Mutating a minibinder against a SpoVG family protein

The target is a SpoVG family protein from Sulfurihydrogenibium.

Target sequence: MKVTQVNLFPFNTGRIGGRVRAVAEVVLDDLILIRDIKLIESKHGGLFLSFPKKRSGNKFVDVVEILENQQLEQIRRAVVDKYKEMMDVKPEENID

Starting minibinder sequence: SQYERSRRYFLENFYDILEAVYMVNLEMALEAARGASEGAKRRIEAREERKYQRLLRNAESLKRAYDRDFEAARRAQ

Modelled complex:
């Protein structure tokens, strides 16, 4: 499936000890909207996704799971590319 | 505006975001402790739950602090 839209809500959870850098919504083939995807910064600076979960007793269970690795990477790349685009569109922040 | 959309999302979903922070921190801590004893894993779970409960007790104050952060960022535009 093709990622046809990405909506991104960047924010900083550092004040509460979080590694969440944004929440994303993606549209696949203009047909399926997936909300509540979390963009997370790893200890090594890499960015990865956590897909929507629900609480089940004392555990969290995936509501959405991307079963095929190439599709997962396509979604991750689209979200990460959007995030970096939004961070790079502020030239006044790059004072040299 | 993208700033206002992000601010509204964050503040309207603040308690869900606190839970997401807790969930991610717990998952990462347990992954880093893969191979640890069940007792060590239980202590990690208890620690992260205490941090989460502390965040919930302070949630409204934290929400106001973030609202101030968003306002400061808007003025800096």
């Amino acid at each position: 499936m093709k990622v046809t839209q990405v909506n991104l809500f960047p924010f900083n959870t550092g004040r509460i000890g979080g590694r969440v850098r944004a929440v994303a919504e993606v549209v696949l083939d203009d047909l399926i909207l997936i909300r509540d995807i979390k963009l997370i910064e790893s200890k090594h600076g890499g960015l990865f996704l956590s897909f929507p979960k629900k609480r089940s007793g004392n555990k969290f269970v995936d509501v959405v799971e991307i079963l095929e690795n190439q599709q997962l990477e396509q979604i991750r790349r689209a979200v990460v590319d959007k995030y970096k685009e939004m961070m790079d569109v502020k030239p006044e922040e790059n004072i040299d | 505006s993208q700033y206002e959309r992000s601010r509204r999302y964050f503040l309207e979903n603040f308690y869900d975001i606190l839970e997401a922070v807790y969930m991610v921190n717990l998952e990462m801590a347990l992954e880093a402790a893969r191979g640890a004893s069940e007792g060590a894993k239980r202590r990690i779970e208890a620690r992260e739950e205490r941090k989460y409960q502390r965040l919930l007790r302070n949630a409204e104050s934290l929400k106001r602090a973030y609202d101030r952060d968003f306002e400061a960022a808007r003025r800096a535009q």

All structures and outcomes here come from computed predictions of the interface, not from measurements.

The first design carries Tyr9Ile and Ile17Leu, both in binder helix 1, and the model finds it far less likely to bind than the start. Tyr9 lies against target Phe9, Phe11 and Val23, whereas the shorter isoleucine reaches only Phe9. Leucine at position 17 still meets target Phe11, so suspicion falls on the lost ring. The starting sequence remains the current lead.

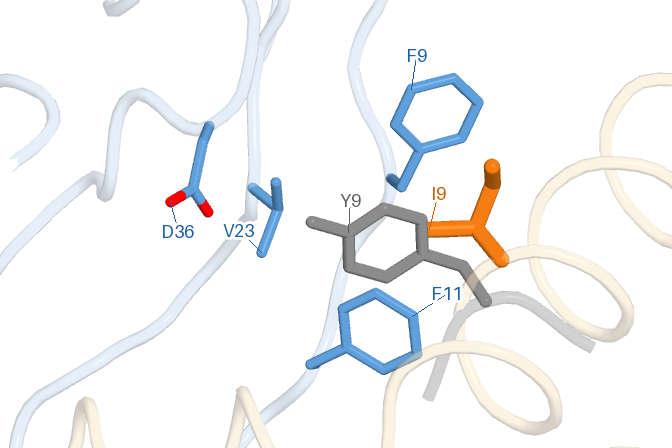
Tyr9Ile beside target Phe9, Phe11 and Val23, with the old side chain gray, the new one orange and target residues blue. The close-ups each come from a single predicted structure, whose polar contacts are dashed; the text follows the consensus of the predictions, so the two can differ.

Ile17Phe, paired with Phe70Val in helix 2, makes binding much less likely by the model. Ile17 rests on target Phe11, and Phe70 grazes the same ring. The mutant cannot be placed reliably, so its contacts are unknown. Enlarging one neighbour of that ring while shrinking another may spoil the fit.

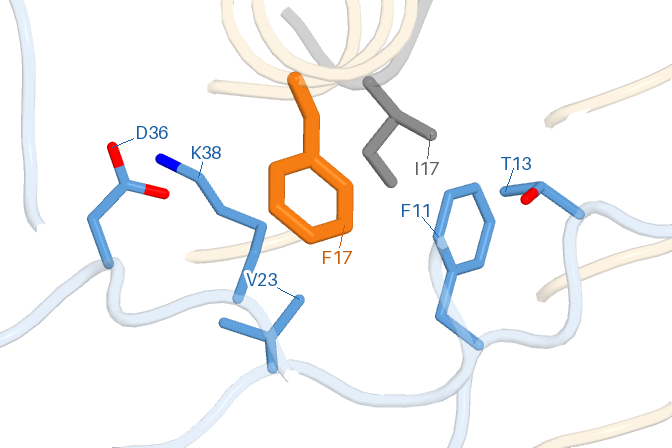
Ile17Phe with target Phe11, Thr13, Val23, Asp36 and Lys38.

With Val21Leu alone, the predicted chance of binding falls sharply. Val21, in helix 1, nestles against the target loop at Thr13, Ile16 and Gly18, and the leucine design has no dependable bound arrangement. Both side chains are hydrophobic, which suggests that size or branching matters here.

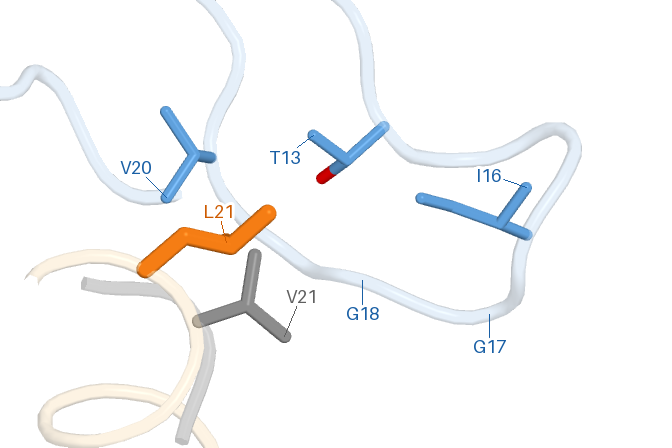
Val21Leu among target Thr13, Ile16, Gly17, Gly18 and Val20.

Glu27Tyr gives a design that the model considers less likely to bind. The glutamate only brushes target Lys53, and the tyrosine finds no lasting partner. A salt bridge from binder Glu19 to target Arg55 also disappears. The ring seems to add bulk without adding useful contact.

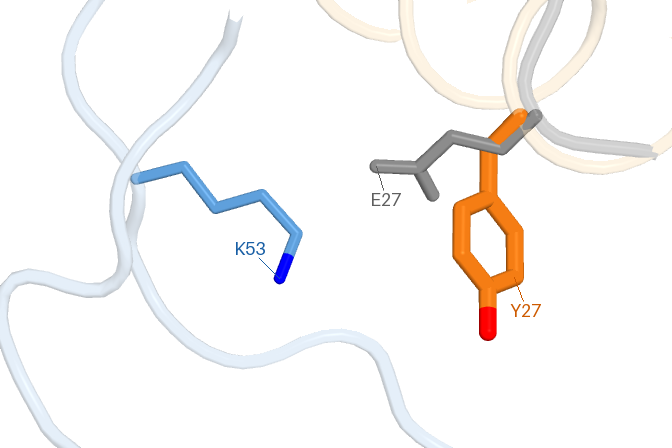
Glu27Tyr near target Lys53.

Next come Leu18Gln and Ala65Tyr, and modelled binding becomes far less likely. Leu18 sits at the fringe of target Ile16, while Ala65 in helix 2 lies against target Arg15. No trustworthy complex emerges for the mutant. Tyrosine might crowd the arginine, or glutamine might weaken the binder's own packing, but the pair cannot tell us which.

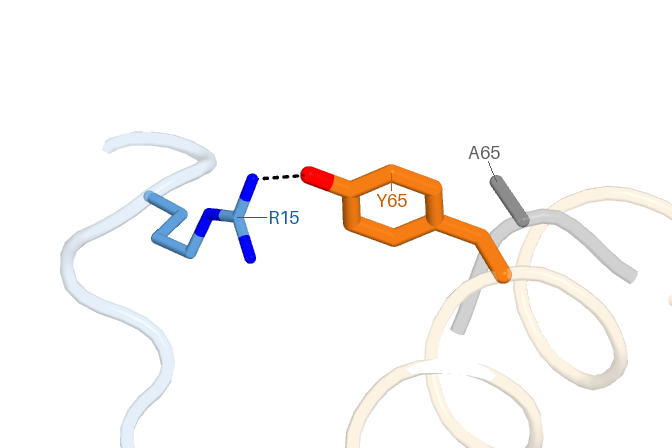
Ala65Tyr next to target Arg15.

Glu27Gln with Phe70Leu is about as likely to bind as the current lead, by the model. Gln27 settles more fully against target Lys53, while Leu70 gives up a marginal contact with target Phe11. Target Arg55 trades its salt bridge with binder Glu19 for a hydrogen bond with binder Tyr22. The gains and losses may cancel, and neither mutation is kept.

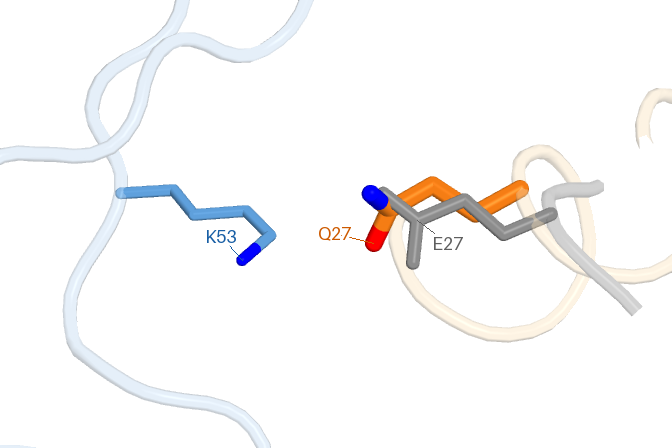
Glu27Gln alongside target Lys53.

Met23Gln, in helix 1, makes the design more likely to bind in the prediction. Like methionine, glutamine lies along target Lys53 and Phe60, but its amide also forms a hydrogen bond with target Ser50. Similar reach with a polar tip plausibly explains the gain, which comes despite the loss of binder Glu19's salt bridge. This design becomes the current lead.

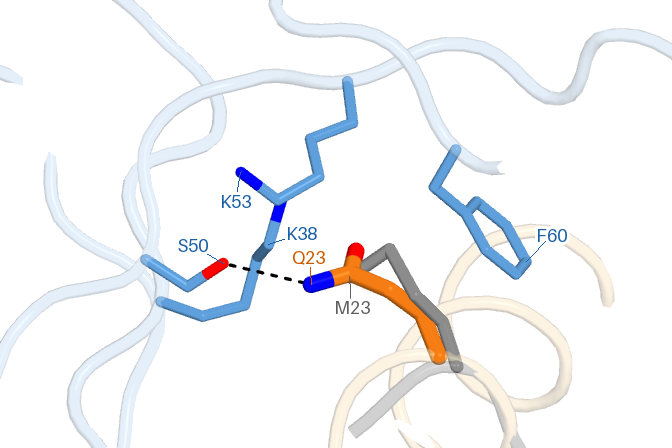
Met23Gln with target Lys38, Ser50, Lys53 and Phe60.

Adding Asn25Asp and Glu27Gln lowers the modelled likelihood of binding. Asn25 hydrogen-bonds to the backbone of target Gly17, but aspartate, whose side chain cannot donate a hydrogen bond, only skims that loop. Position 27 stays peripheral. Among other shifts, binder Gln23 switches from target Ser50 to Lys38, and the Glu19 salt bridge returns. The lost backbone bond is a reasonable suspect, though it is not isolated.

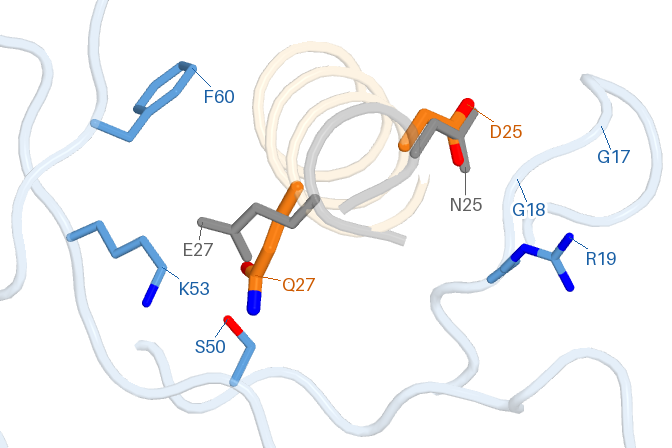
Asn25Asp and Glu27Gln with target Gly17, Gly18, Arg19, Ser50 and Lys53.

The model rates Gln23Ala less likely to bind than the current lead. Alanine still touches target Phe60 but reaches neither Ser50 nor Lys53. Together with the methionine comparison, this suggests that the site rewards a side chain both long enough to span it and able to hydrogen-bond. Gln23 stays.

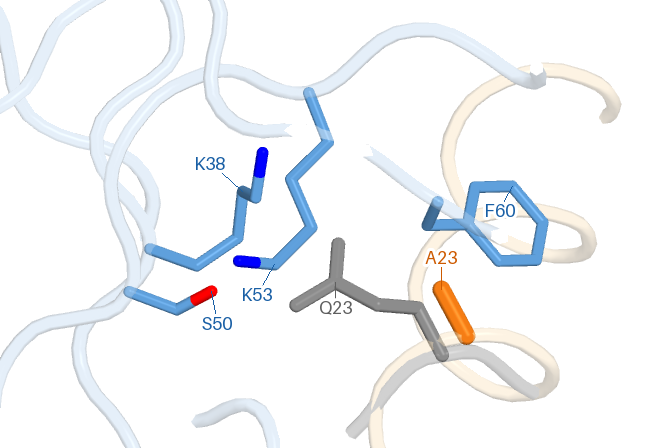
Gln23Ala beside target Lys38, Ser50, Lys53 and Phe60.

Tyr9Ile now appears on its own, and the design is far less likely to bind, by the model. Again position 9 keeps target Phe9 and loses Phe11 and Val23. Binder Val21, Ala65 and Tyr66 also shed contacts with the target loop. This mutation is therefore damaging by itself, probably because a compact, branched side chain cannot cover the surface that a flat ring does.

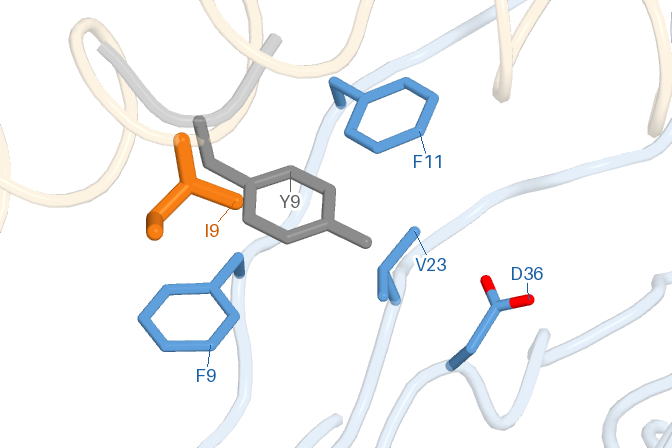
Tyr9Ile with target Phe9, Phe11, Val23 and Asp36.

Glu19Ile and Val21Thr together leave predicted binding less likely. Position 19 contacts target Phe60 either way. Thr21 keeps target Ile16 but loses Thr13 and Gly18, and new contacts elsewhere do not compensate. Threonine has nearly the shape of valine, so its hydroxyl may be unwelcome here, although Ile19 could share the blame.

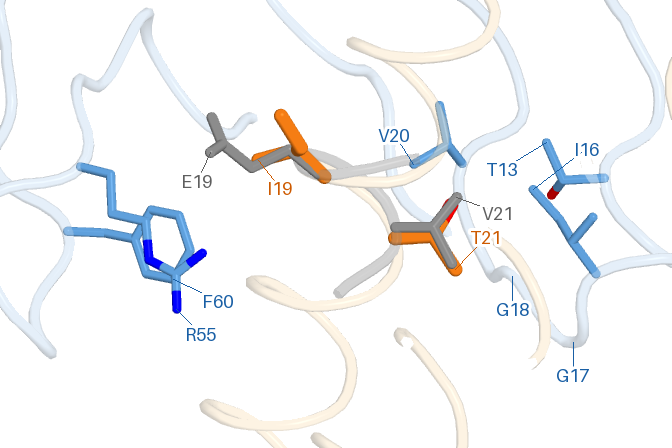
Val21Thr and Glu19Ile with target Thr13, Ile16, Gly18, Arg55 and Phe60.

A design with Gln2Trp and Val24Ile is more likely to bind, according to the model. Position 2 gives up a hydrogen bond to the backbone of target Leu8 but extends its packing from target Met86 to Pro10 and Met87. Ile24, like valine, meets target Ile40. Binder Ser6 also gains packing and a hydrogen bond to the backbone of target Pro10. Either larger side chain could help by burying more nonpolar surface, and both pass into the current lead.

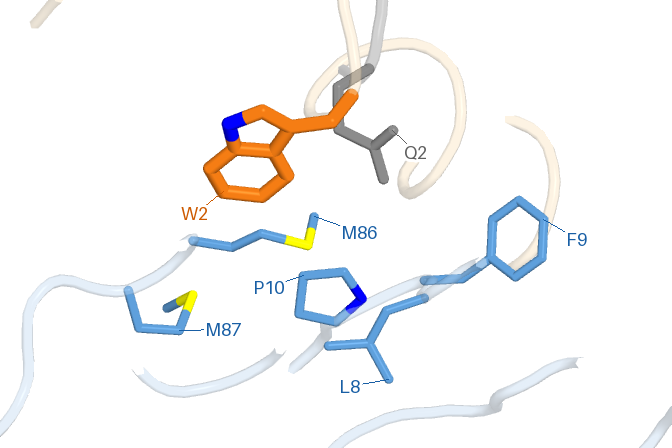
Gln2Trp among target Leu8, Phe9, Pro10, Met86 and Met87.

In helix 2, Leu55Arg and Tyr66Phe raise the predicted likelihood of binding. Binder Arg55 preserves leucine's contact with target Ile16 and adds a hydrogen bond to its backbone. Phe66 loses tyrosine's bonds to the backbone of target Asn12 and Arg15, and its ring now lies against Thr13, Arg15 and Ile16. A closer hold on target Ile16 may be the benefit, but the credit cannot be divided. The current lead takes both mutations.

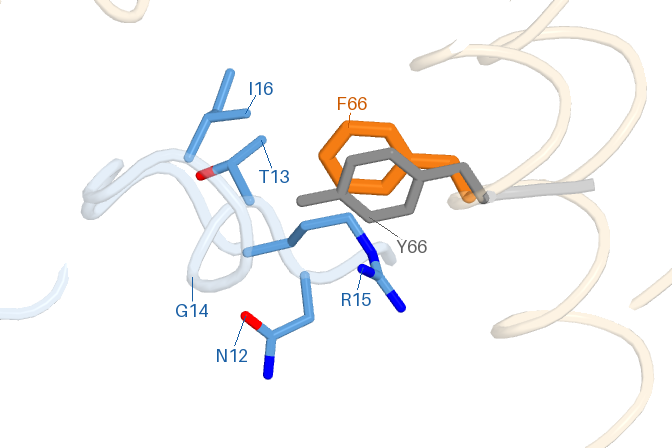
Tyr66Phe with target Asn12, Thr13, Gly14, Arg15 and Ile16.

Ser1Lys plus Ser6Leu is much less likely to bind in the model. Ser1 has only glancing contact with the target's tail, whereas Ser6 fits against target Phe9 and Pro10 and bonds to the proline's backbone. The mutant's placement is uncertain. Leucine lacks the hydroxyl and may be too large, though Lys1 is not ruled out.

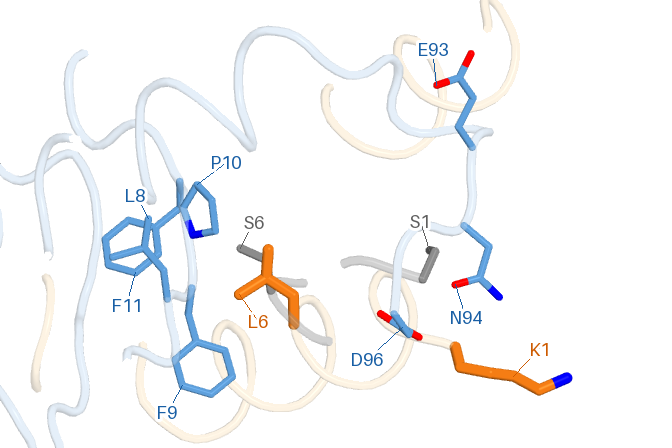
Ser6Leu and Ser1Lys, laid onto the earlier design's pose, with target Phe9, Pro10, Asn94 and Asp96.

With Ile24Arg and Arg55Tyr in the binder, the computed chance of binding drops. Arg24 retains target Ile40 and reaches Phe48, but brings a charge among nonpolar groups. Tyr55 still touches target Ile16 without bonding to its backbone, and binder Gln23 loses its bond to target Ser50. Either the charge or the missing hydrogen bonds could outweigh the added packing.

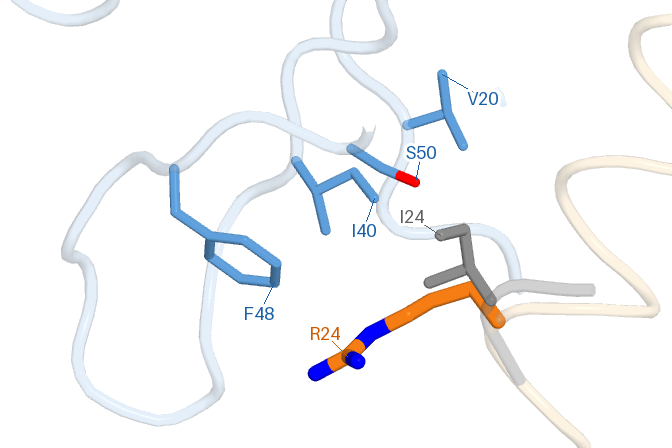
Ile24Arg with target Val20, Ile40, Phe48 and Ser50.

Tyr9Phe combined with Asp69Ala is less likely to bind, by the model. The new ring keeps target Phe9 and Val23 and picks up Phe11, which Tyr9 no longer packs against in the current lead. Ala69, in helix 2, forfeits the salt bridge to target Arg15. That lost charge pair is the more obvious explanation, although the tyrosine hydroxyl may also matter.

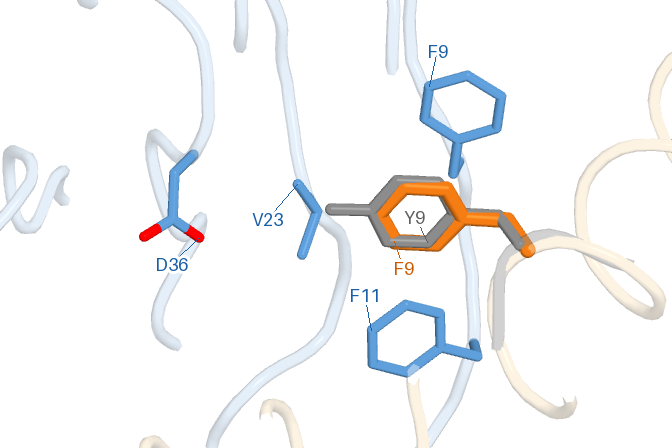
Tyr9Phe beside target Phe9, Phe11, Val23 and Asp36.

At the same positions, Tyr9Asn and Asp69Pro make predicted binding far less likely. Asparagine loses target Val23 and scarcely reaches Phe9, while proline abandons target Arg15. Binder Trp2, Tyr3 and Ser6 lose contacts too. The steeper fall may reflect the missing ring, a helix disturbed by proline, or both.

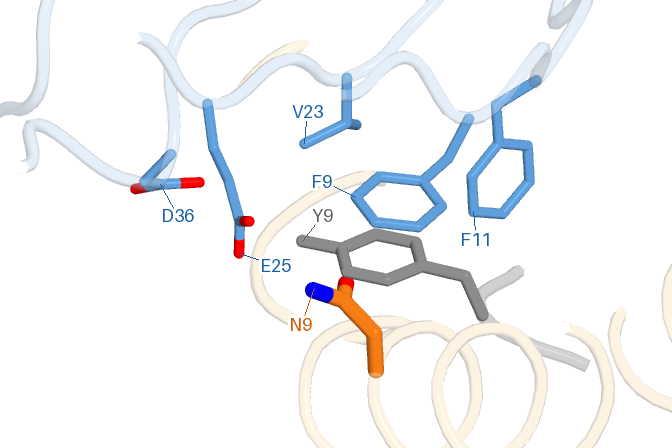
Tyr9Asn with target Phe9, Phe11, Val23, Glu25 and Asp36.

Trp2Ala leaves the modelled likelihood of binding essentially unchanged. Alanine loses target Pro10 and Met87 and only grazes Met86, while binder Tyr3 and Ser6 also give up interactions. The contacts do not explain this tolerance. It hints that Ile24 mattered more in the earlier pair, though that mutation is never tested alone. The current lead keeps Trp2.

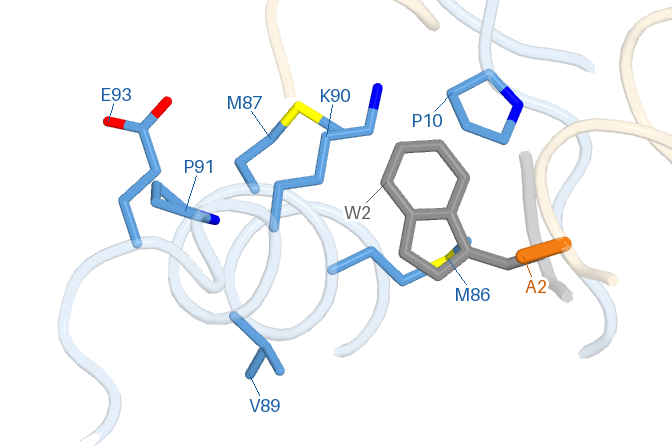
Trp2Ala near target Pro10, Met86, Met87 and Pro91.

Phe10Asp and Ile17Asp yield a design that the model judges far less likely to bind. Both original side chains press against target Phe11, and without them no convincing complex is predicted. Carboxylates are costly to remove from water and are probably poor partners for this nonpolar ring.

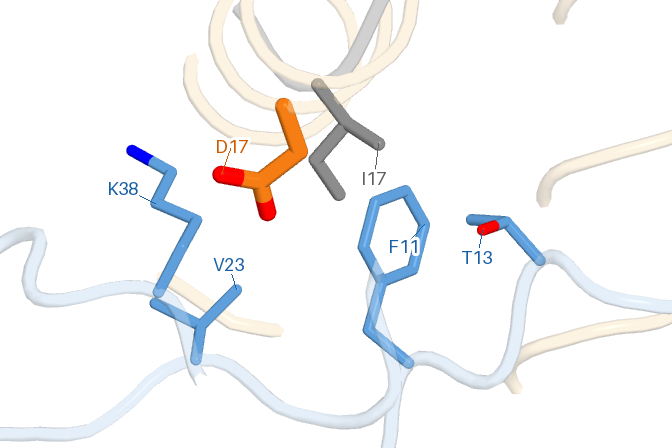
Ile17Asp with target Phe11, Thr13, Val23 and Lys38.

The best design overall carries Gln2Trp, Met23Gln, Val24Ile, Leu55Arg and Tyr66Phe. By the model, it is far more likely to bind than the start, and its interface is predicted with confidence.

Final sequence: SWYERSRRYFLENFYDILEAVYQINLEMALEAARGASEGAKRRIEAREERKYQRRLRNAESLKRAFDRDFEAARRAQ

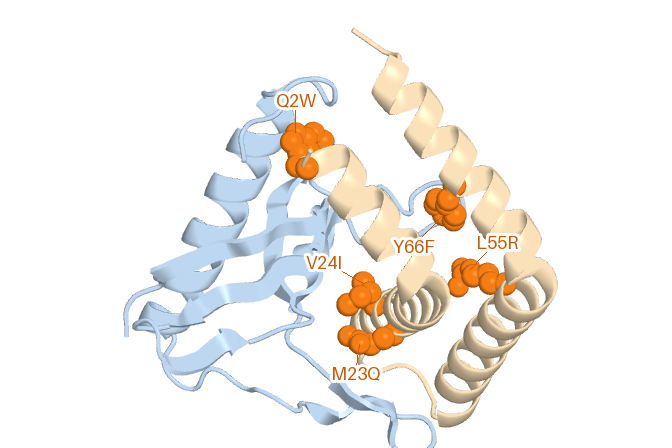
The whole final complex, with the target pale blue, the binder pale orange and side chains that differ from the start as orange spheres.

Against this target, the predictions favor nonpolar cover for the patch formed by its Phe9, Phe11 and Val23. The binder supplies this with an aromatic ring at position 9, supported by Phe10 and Ile17. Further along helix 1, they favor a small hydrophobic valine at 21 against the target loop, a long polar glutamine at 23 reaching target Ser50, and an aliphatic side chain at 24 beside target Ile40.

Paired mutations give more tentative support to hydrogen bonds from binder Ser6, Asn25 and Arg55 to the target backbone, to binder Phe66 against the loop, and to binder Asp69 opposite target Arg15. Position 2 tolerates either tryptophan or alanine. The changes to avoid, by these predictions, are losing the ring at 9, enlarging 21 and shortening 23, and probably also adding bulk at 6, 17 or 65, a ring at 27, or charge where the binder meets nonpolar target surface.